Nanobody design against a RelE/ParE family toxin

The target was a type II toxin-antitoxin system RelE/ParE family toxin from Halobacteria.

Target sequence: MPLTVSEVTLHTEYVFSDLSSSKFSDQDKEDVLDDVDELREQLTTWNRYLNQSLGTLTTDGPHTVYRRRVGDLRSYFVRDGDTLWCIGVGERKNTYDRDLDKIIKRADTL

Starting nanobody, numbered sequentially along its chain: EVQLVESGGGLVQAGGSLRLSCVASGITVEGRLMAWYRQPPGNERDWVATIYRGRLDYADSVKGRFTVSRDNAKNTLYLQMNSLEPEDTATYYCWDFLKDIWGQGTLVTVSS

The predicted pose of the binder on its target:
């Protein structure tokens, strides 16, 4: 069943922690913010389904984790009700396993 | 040079209200991702509220009591704090995400 959301938002504390604790440039930060706005437009203004705009990762827990490419970065999303949360950012060169543990723990706090 | 300067802190009784200001120079506040944090005495700095373009987010502990806003003409970020509780006692900081710049803080003390 295709999924939609009515809202896309950025978890400011988790995403800030990721972008500030790594050596990401100001441009990397702007690119992530711009991508969240573009995703919001796609999903809420143009009414695309989640799988049209996001890749799906499989987890062993209760959360479906989605991902999106942002240049050399990867942004992670989880759905909580009718809201899609950007809940983390990592370097694309990292394996999913390194990032997934962090993302699942954060999703449990929503 | 980028600077953020907070003001408006002070002593207030529980149930009272205060409005904090954060005047920016060296950046234009319009549309930027900016936030308020607070640091209670002897504790870590906690997130309070964020403004990004037309979006506002709040910590659960302040929802319904605090409002973040900005005045682009005055290049100023605001935090309106209503129904203050002693647990709101802290030094309040404004912060700019892209530059990772903090103000020097303004102390809010809420007495019972």
């Amino acid at each position: 069943m295709p999924l939609t959301v009515s809202e896309v938002t950025l978890h400011t504390e988790y995403v800030f922690s990721d972008l500030s604790s790594s050596k990401f440039s100001d441009q990397d930060k702007e690119d992530v913010l711009d991508d969240v706005d573009e995703l919001r437009e796609q999903l809420t203004t143009w009414n695309r389904y989640l799988n049209q705009s996001l890749g799906t990762l499989t987890t062993d827990g209760p959360h479906t984790v989605y991902r999106r490419r942002v240049g050399d970065l990867r942004s992670y999303f989880v759905r909580d009700g009718d809201t899609l949360w950007c809940i983390g950012v990592g370097e694309r060169k990292n394996t999913y396993d390194r990032d997934l543990d962090k993302i699942i723990k954060r999703a449990d706090t929503l | 040079e980028v600077q953020l300067v907070e003001s408006g802190g002070g002593l207030v009784q529980a149930g009272g209200s205060l409005r904090l200001s954060c005047v920016a120079s060296g950046i234009t506040v319009e549309g930027r991702l900016m936030a308020w944090y607070r640091q209670p005495p002897g504790n870590e700095r906690d997130w309070v509220a964020t403004i990004y373009r037309g979006r506002l987010d709040y910590a659960d502990s302040v929802k319904g009591r605090f409002t973040v806003s900005r005045d682009n003409a005055k290049n100023t970020l605001y935090l309106q704090m209503n129904s203050l509780e002693p647990e709101d006692t802290a030094t309040y900081y404004c912060w700019d995400f892209l530059k990772d710049i903090w103000g020097q803080g303004t102390l809010v003390t809420v007495s019972s």

All structures and changes in binding were predicted by computer, not measured in the lab.

1. The first candidate changed D to N at position 100 in CDR3, where the aspartate only grazed target K29. Predicted binding was about equivalent to that of the starting template, which was kept. N100 touched target F16, but this contact and the removal of a charge apparently counted for little.

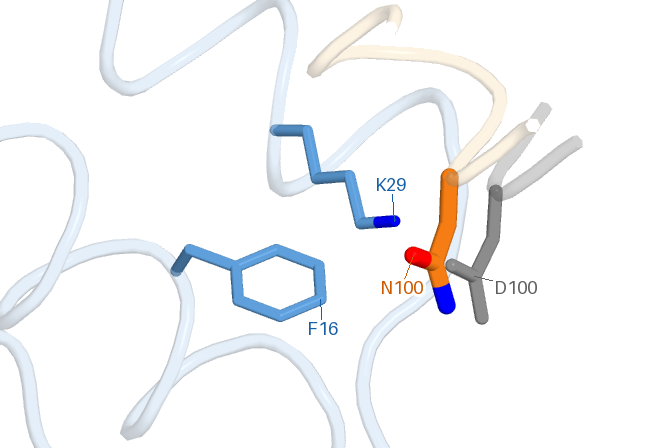
D to N at position 100 near target F16 and K29, with the old side chain gray, the new one orange and target residues blue. Dashes in these pictures mark polar contacts in a single prediction; the text follows the consensus of the predictions, so the two can differ.

2. W to Y at position 95 replaced a CDR3 tryptophan that rested against target F16. The mutation likely disfavored complex formation and was dropped. No reliable pose emerged, so it is only an inference that the smaller ring covered F16 less well.

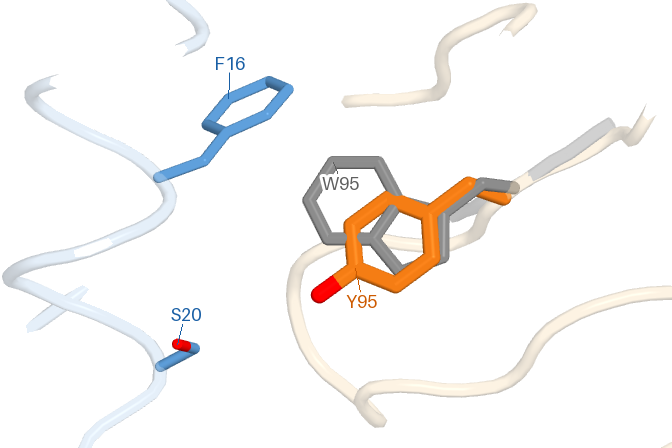
W to Y at position 95, with target F16 and S20.

3. L to A at position 98 trimmed a CDR3 side chain touching target K29, E30 and L33. Compared with the template, the candidate showed a predicted loss of affinity and was set aside. It could not be placed with confidence; alanine was probably too short to fill the site.

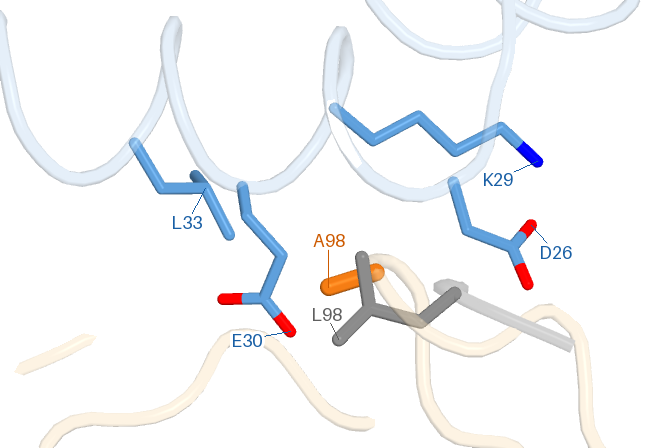
L to A at position 98, with target D26, K29, E30 and L33.

4. F to L at position 97 was combined with D to N at position 100. F97 had touched target F16, L19, K29 and L33, while D100 grazed K29. The nanobody was now predicted to bind more readily and became the template. In a shifted pose, L97 kept those contacts except L33 and hydrogen-bonded to K29 through its backbone, while N100 bonded to the backbone of target S20. Binder T50 and Y52 reached F16, and R55 left target T9. Since N100 alone had been neutral, leucine probably allowed a better seating, perhaps with the asparagine's help.

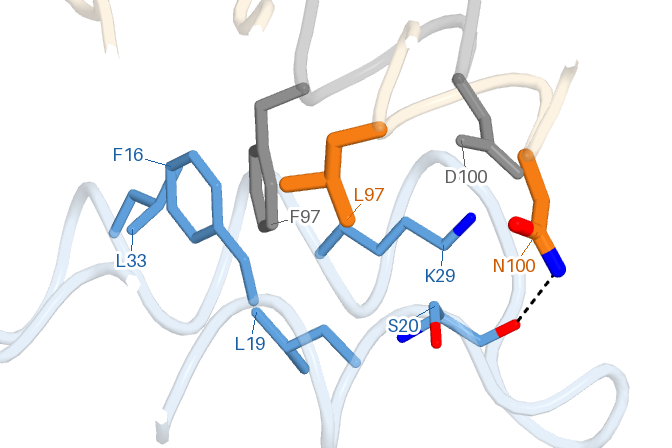
F to L at position 97 and D to N at position 100, with target F16, L19, S20, K29 and L33.

5. T to A at position 50 in CDR2 accompanied L to H at position 98. T50 had hydrogen-bonded to target T12 and touched F16; L98 lay against target D26, K29 and E30. The pair was modelled to bind better than the template and was carried forward. A50 still touched F16, and binder W47 and D57 settled against T12. H98 hydrogen-bonded to E30, although binder K99 lost its salt bridge to D26. Histidine may have suited this acidic patch, but neither mutation was tested alone.

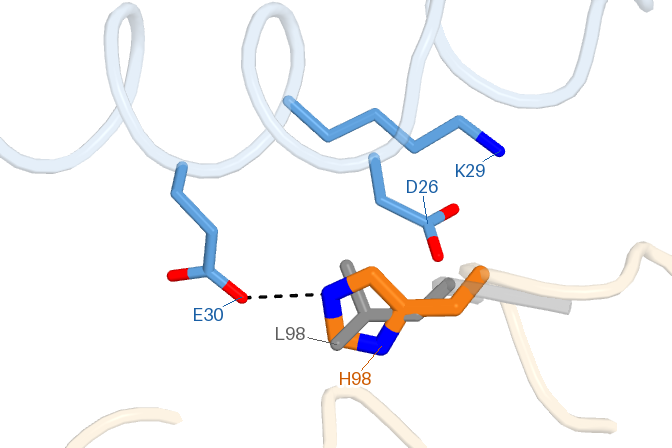
L to H at position 98, with target D26, K29 and E30.

6. L to I at position 33 altered a CDR1 residue touching target F16 and L33. The mutation was likely neutral for binding and was not kept. Isoleucine, similarly sized and hydrophobic, met the same residues, while a few contacts changed elsewhere.

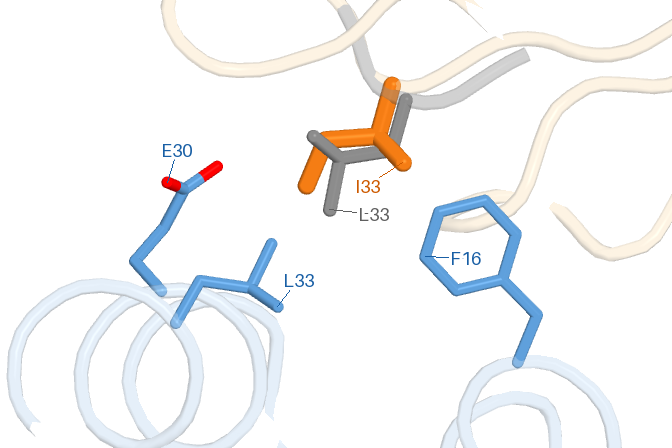
L to I at position 33, with target F16, E30 and L33.

7. L to R at position 33 put a charge where leucine met target F16 and L33. Predicted binding was weaker than the template's, so leucine stayed. R33 formed a salt bridge with target E30 but left F16, and binder R53 lost its hydrogen bond to the E30 backbone. The new ion pair perhaps failed to repay the cost of placing a charge beside hydrophobic residues.

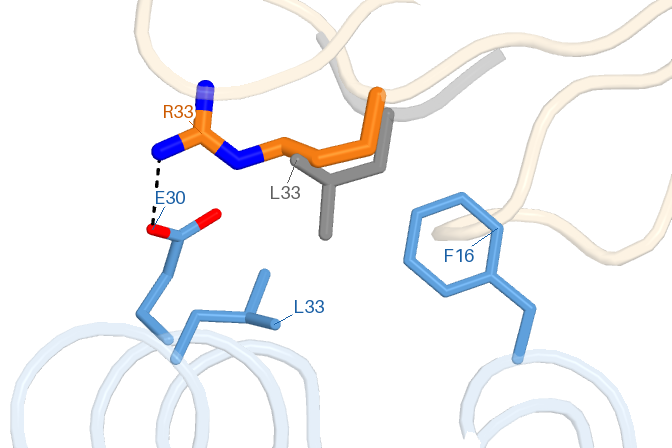
L to R at position 33, with target F16, E30 and L33.

8. L to F at position 97 and H to L at position 98 restored two starting residues. L97 had touched target F16, L19, S20 and K29, and H98 had met D26 and hydrogen-bonded to E30. Together the mutations likely disfavored complex formation strongly, and both were dropped. F97 reached target L33 instead of S20, L98 lacked the E30 hydrogen bond, and binder W95 also left S20. Salt bridges to target E7 and D26 returned but apparently could not compensate.

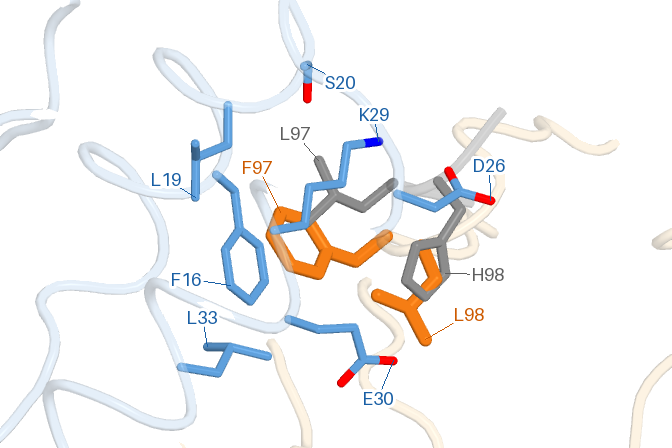
L to F at position 97 and H to L at position 98, with target F16, L19, S20, D26, K29, E30 and L33.

9. Y to Q at position 52 came with L to V at position 97. Y52 in CDR2 had covered target L10, T12 and F16, and L97 had touched F16, L19, S20 and K29. The candidate showed a large predicted loss of affinity, and the template stood. No dependable pose was found, though both mutations plausibly thinned the packing around F16.

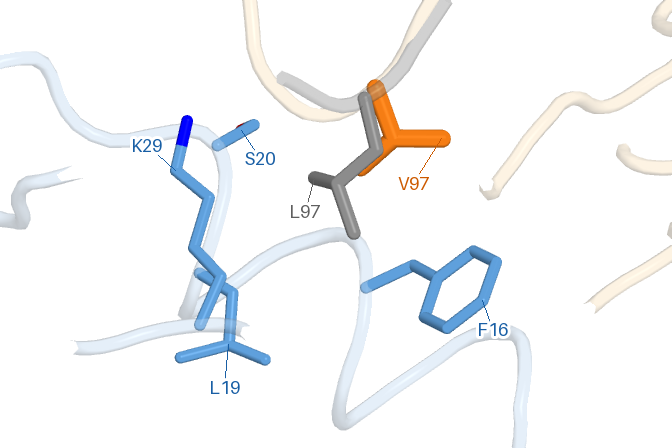
L to V at position 97, laid onto the template's pose, with target F16, L19, S20 and K29.

10. L to F at position 33 was paired with A to G at position 50. Both old residues touched target F16, and the leucine also met target L33. This nanobody was expected to bind less readily than the template and was discarded. F33 kept the leucine's contacts and added target E30, whereas G50 left F16 and only brushed T12. Glycine may have left a gap, but the phenylalanine could also have been responsible.

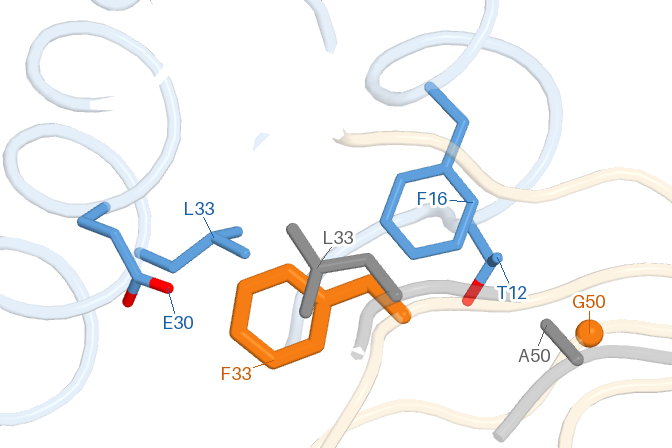
L to F at position 33 and A to G at position 50, with target T12, F16, E30 and L33.

11. L to S at position 33 was joined by K to H at position 99. The leucine touched target F16 and L33, while K99 had no stable partner. The candidate was computed to bind about as well as the template, which was retained. S33 hardly reached either residue and H99 stayed free, suggesting that the leucine's packing was dispensable.

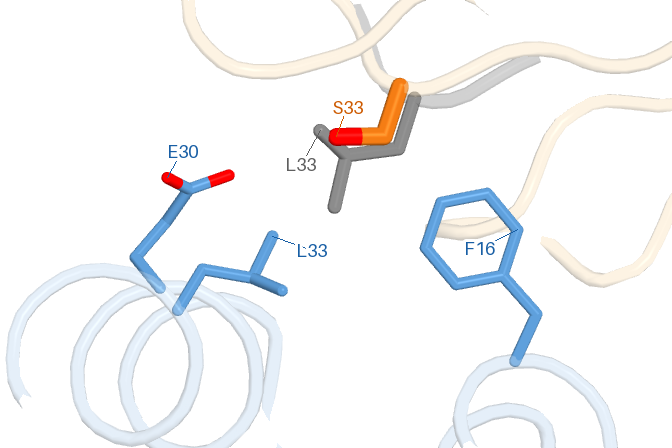
L to S at position 33, with target F16, E30 and L33.

12. L to S at position 33 was next combined with Y to T at position 52. The leucine had met target F16 and L33, and the tyrosine L10, T12 and F16. The pair was likely detrimental to binding and was not kept. S33 hydrogen-bonded to target E30, T52 touched only F16, and binder R53 lost contacts, including its salt bridge to target D37. With serine tolerated earlier, the missing ring was the likelier cause.

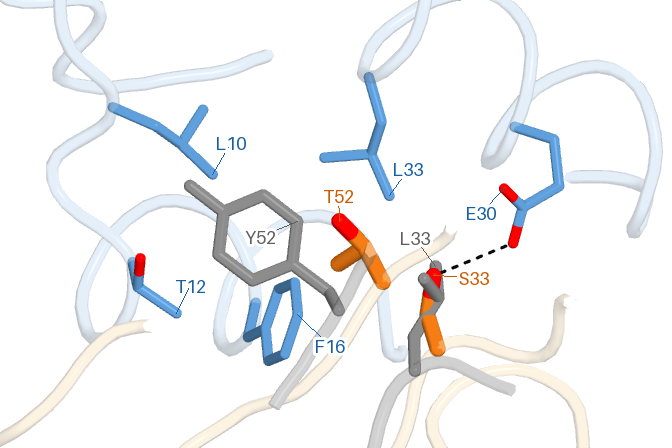
Y to T at position 52 and L to S at position 33, with target L10, T12, F16, E30 and L33.

13. R to Q at position 55 accompanied L to F at position 97. R55 sat near the similarly charged target R40, and L97 touched F16, L19, S20 and K29. Predicted binding was far weaker, and the template stood. The pose shifted: Q55 hydrogen-bonded to the target L10 backbone, F97 traded S20 for target L33, and binder Y52 left L10 and T12. As in candidate 8, phenylalanine may have been too bulky, though it was not isolated here either.

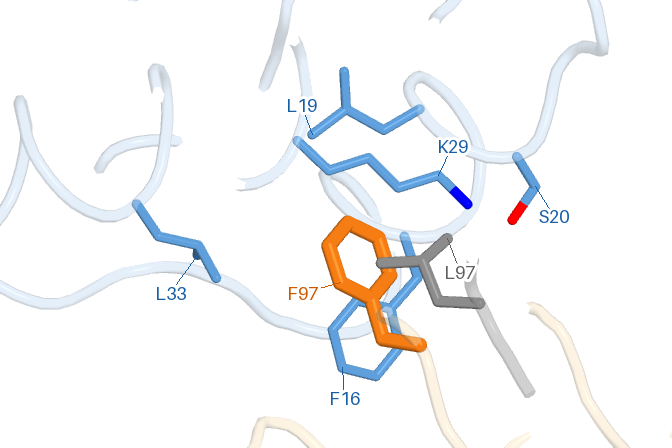
L to F at position 97, with target F16, L19, S20, K29 and L33.

14. R to N at position 55 and D to K at position 57 both altered CDR2. R55 lay near target R40, and D57 hydrogen-bonded to target T12. The mutations likely disfavored complex formation by a wide margin and were dropped. The pose was too uncertain to explain this, though a long, positive lysine may have broken the link to T12.

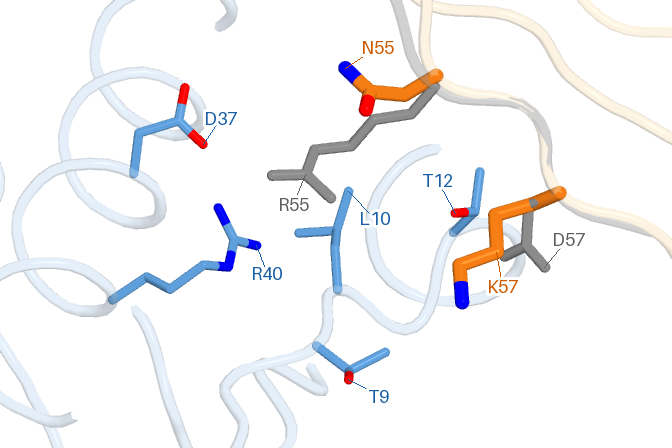
D to K at position 57 and R to N at position 55, laid onto the template's pose, with target T9, L10, T12, D37 and R40.

15. R to Y at position 53 came with N to D at position 100. R53 had formed salt bridges with target E30, D34 and D37, and N100 had bonded to the target S20 backbone. Compared with the template, the candidate showed a large computed loss of affinity and was set aside. It had no trustworthy pose, but removing a positive charge and adding a negative one probably suited this acidic surface poorly.

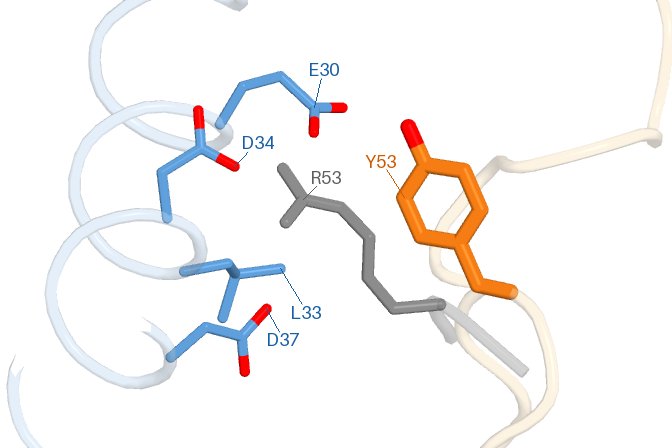
R to Y at position 53, laid onto the template's pose, with target E30, L33, D34 and D37.

16. Y to N at position 52 replaced the ring lying across target L10, T12 and F16. The nanobody was predicted to bind far less readily, so tyrosine stayed. N52 only skimmed target F16 and L33, and neighboring R53 lost its hold on target L33 and the E30 backbone. The ring seemed both to supply packing and to help position R53.

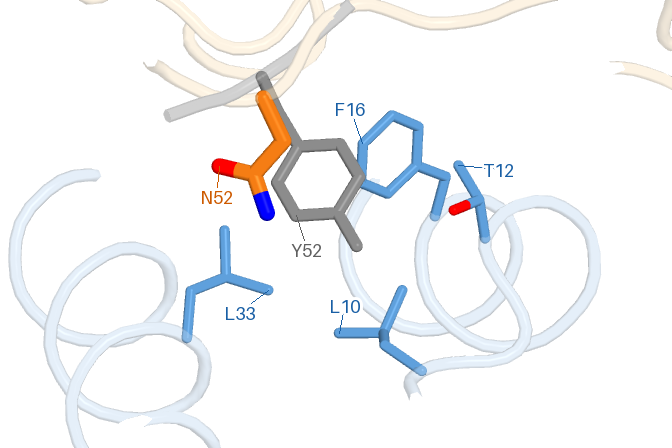
Y to N at position 52, with target L10, T12, F16 and L33.

17. Y to R at position 52 and R to L at position 53 moved the arginine one place. Y52 had covered target L10, T12 and F16, while R53 paired with E30, D34 and D37. The candidate was modelled to bind far worse than the template and was discarded. R52 took over the salt bridges, but the ring's contacts vanished, L53 found no lasting partner, and binder D57 left T12. Charge pairing alone was apparently insufficient.

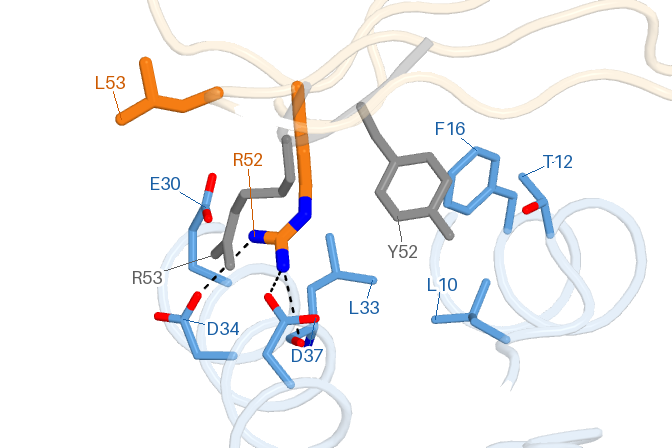
Y to R at position 52 and R to L at position 53, with target L10, T12, F16, E30, L33, D34 and D37.

18. L to Y at position 33 replaced the leucine touching target F16 and L33. The mutation was likely beneficial for binding and was adopted. Y33 kept both contacts, lay against target E30 and hydrogen-bonded to it, although the backbones of binder L97 and H98 lost their bonds to target K29. The gain probably came from combining F16 packing with a polar bond to E30, which no other residue tried here had done.

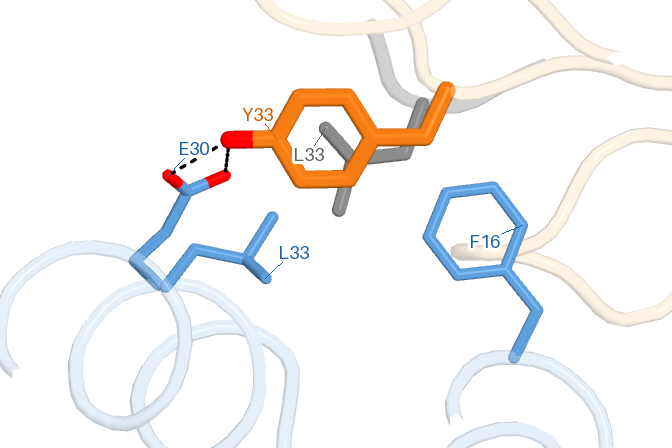
L to Y at position 33, with target F16, E30 and L33.

Candidate 18 was the best overall, with a confidently modelled interface and far better predicted binding than the start. Its new residues were Y33, A50, L97, H98 and N100.

Final sequence: EVQLVESGGGLVQAGGSLRLSCVASGITVEGRYMAWYRQPPGNERDWVAAIYRGRLDYADSVKGRFTVSRDNAKNTLYLQMNSLEPEDTATYYCWDLHKNIWGQGTLVTVSS

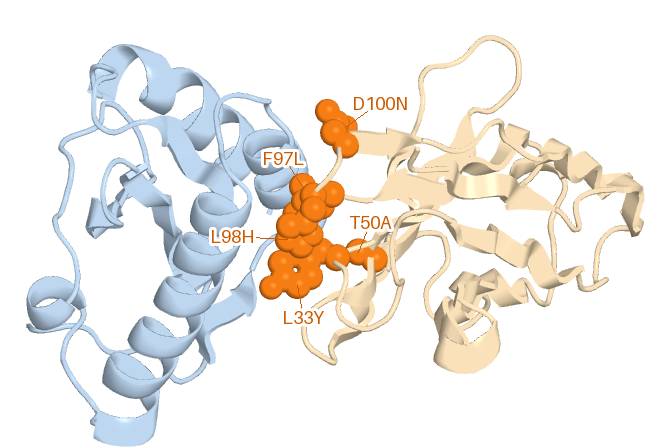
The final complex, with the target pale blue, the binder pale orange and side chains that differ from the start as orange spheres.

The predictions favored a binder that surrounded target F16 with aromatic and aliphatic side chains: Y33, Y52, W95 and L97. They also favored positive or hydrogen-bonding groups along the target's acidic helix, with binder R53 facing E30, D34 and D37, Y33 bonding to E30, and H98 beside D26 and K29. At the edges, binder W47 and D57 held target T12, and N100 bonded to the target S20 backbone.

The predictions argued against losing the ring at position 52, and against arginine at 33, tyrosine at 95 and alanine at 98. Phenylalanine or valine at 97, glycine at 50, lysine at 57 and replacement of R53 also looked unfavorable, though that evidence came from paired mutations. Added salt bridges did not improve predicted binding when packing around target F16 or S20 was lost.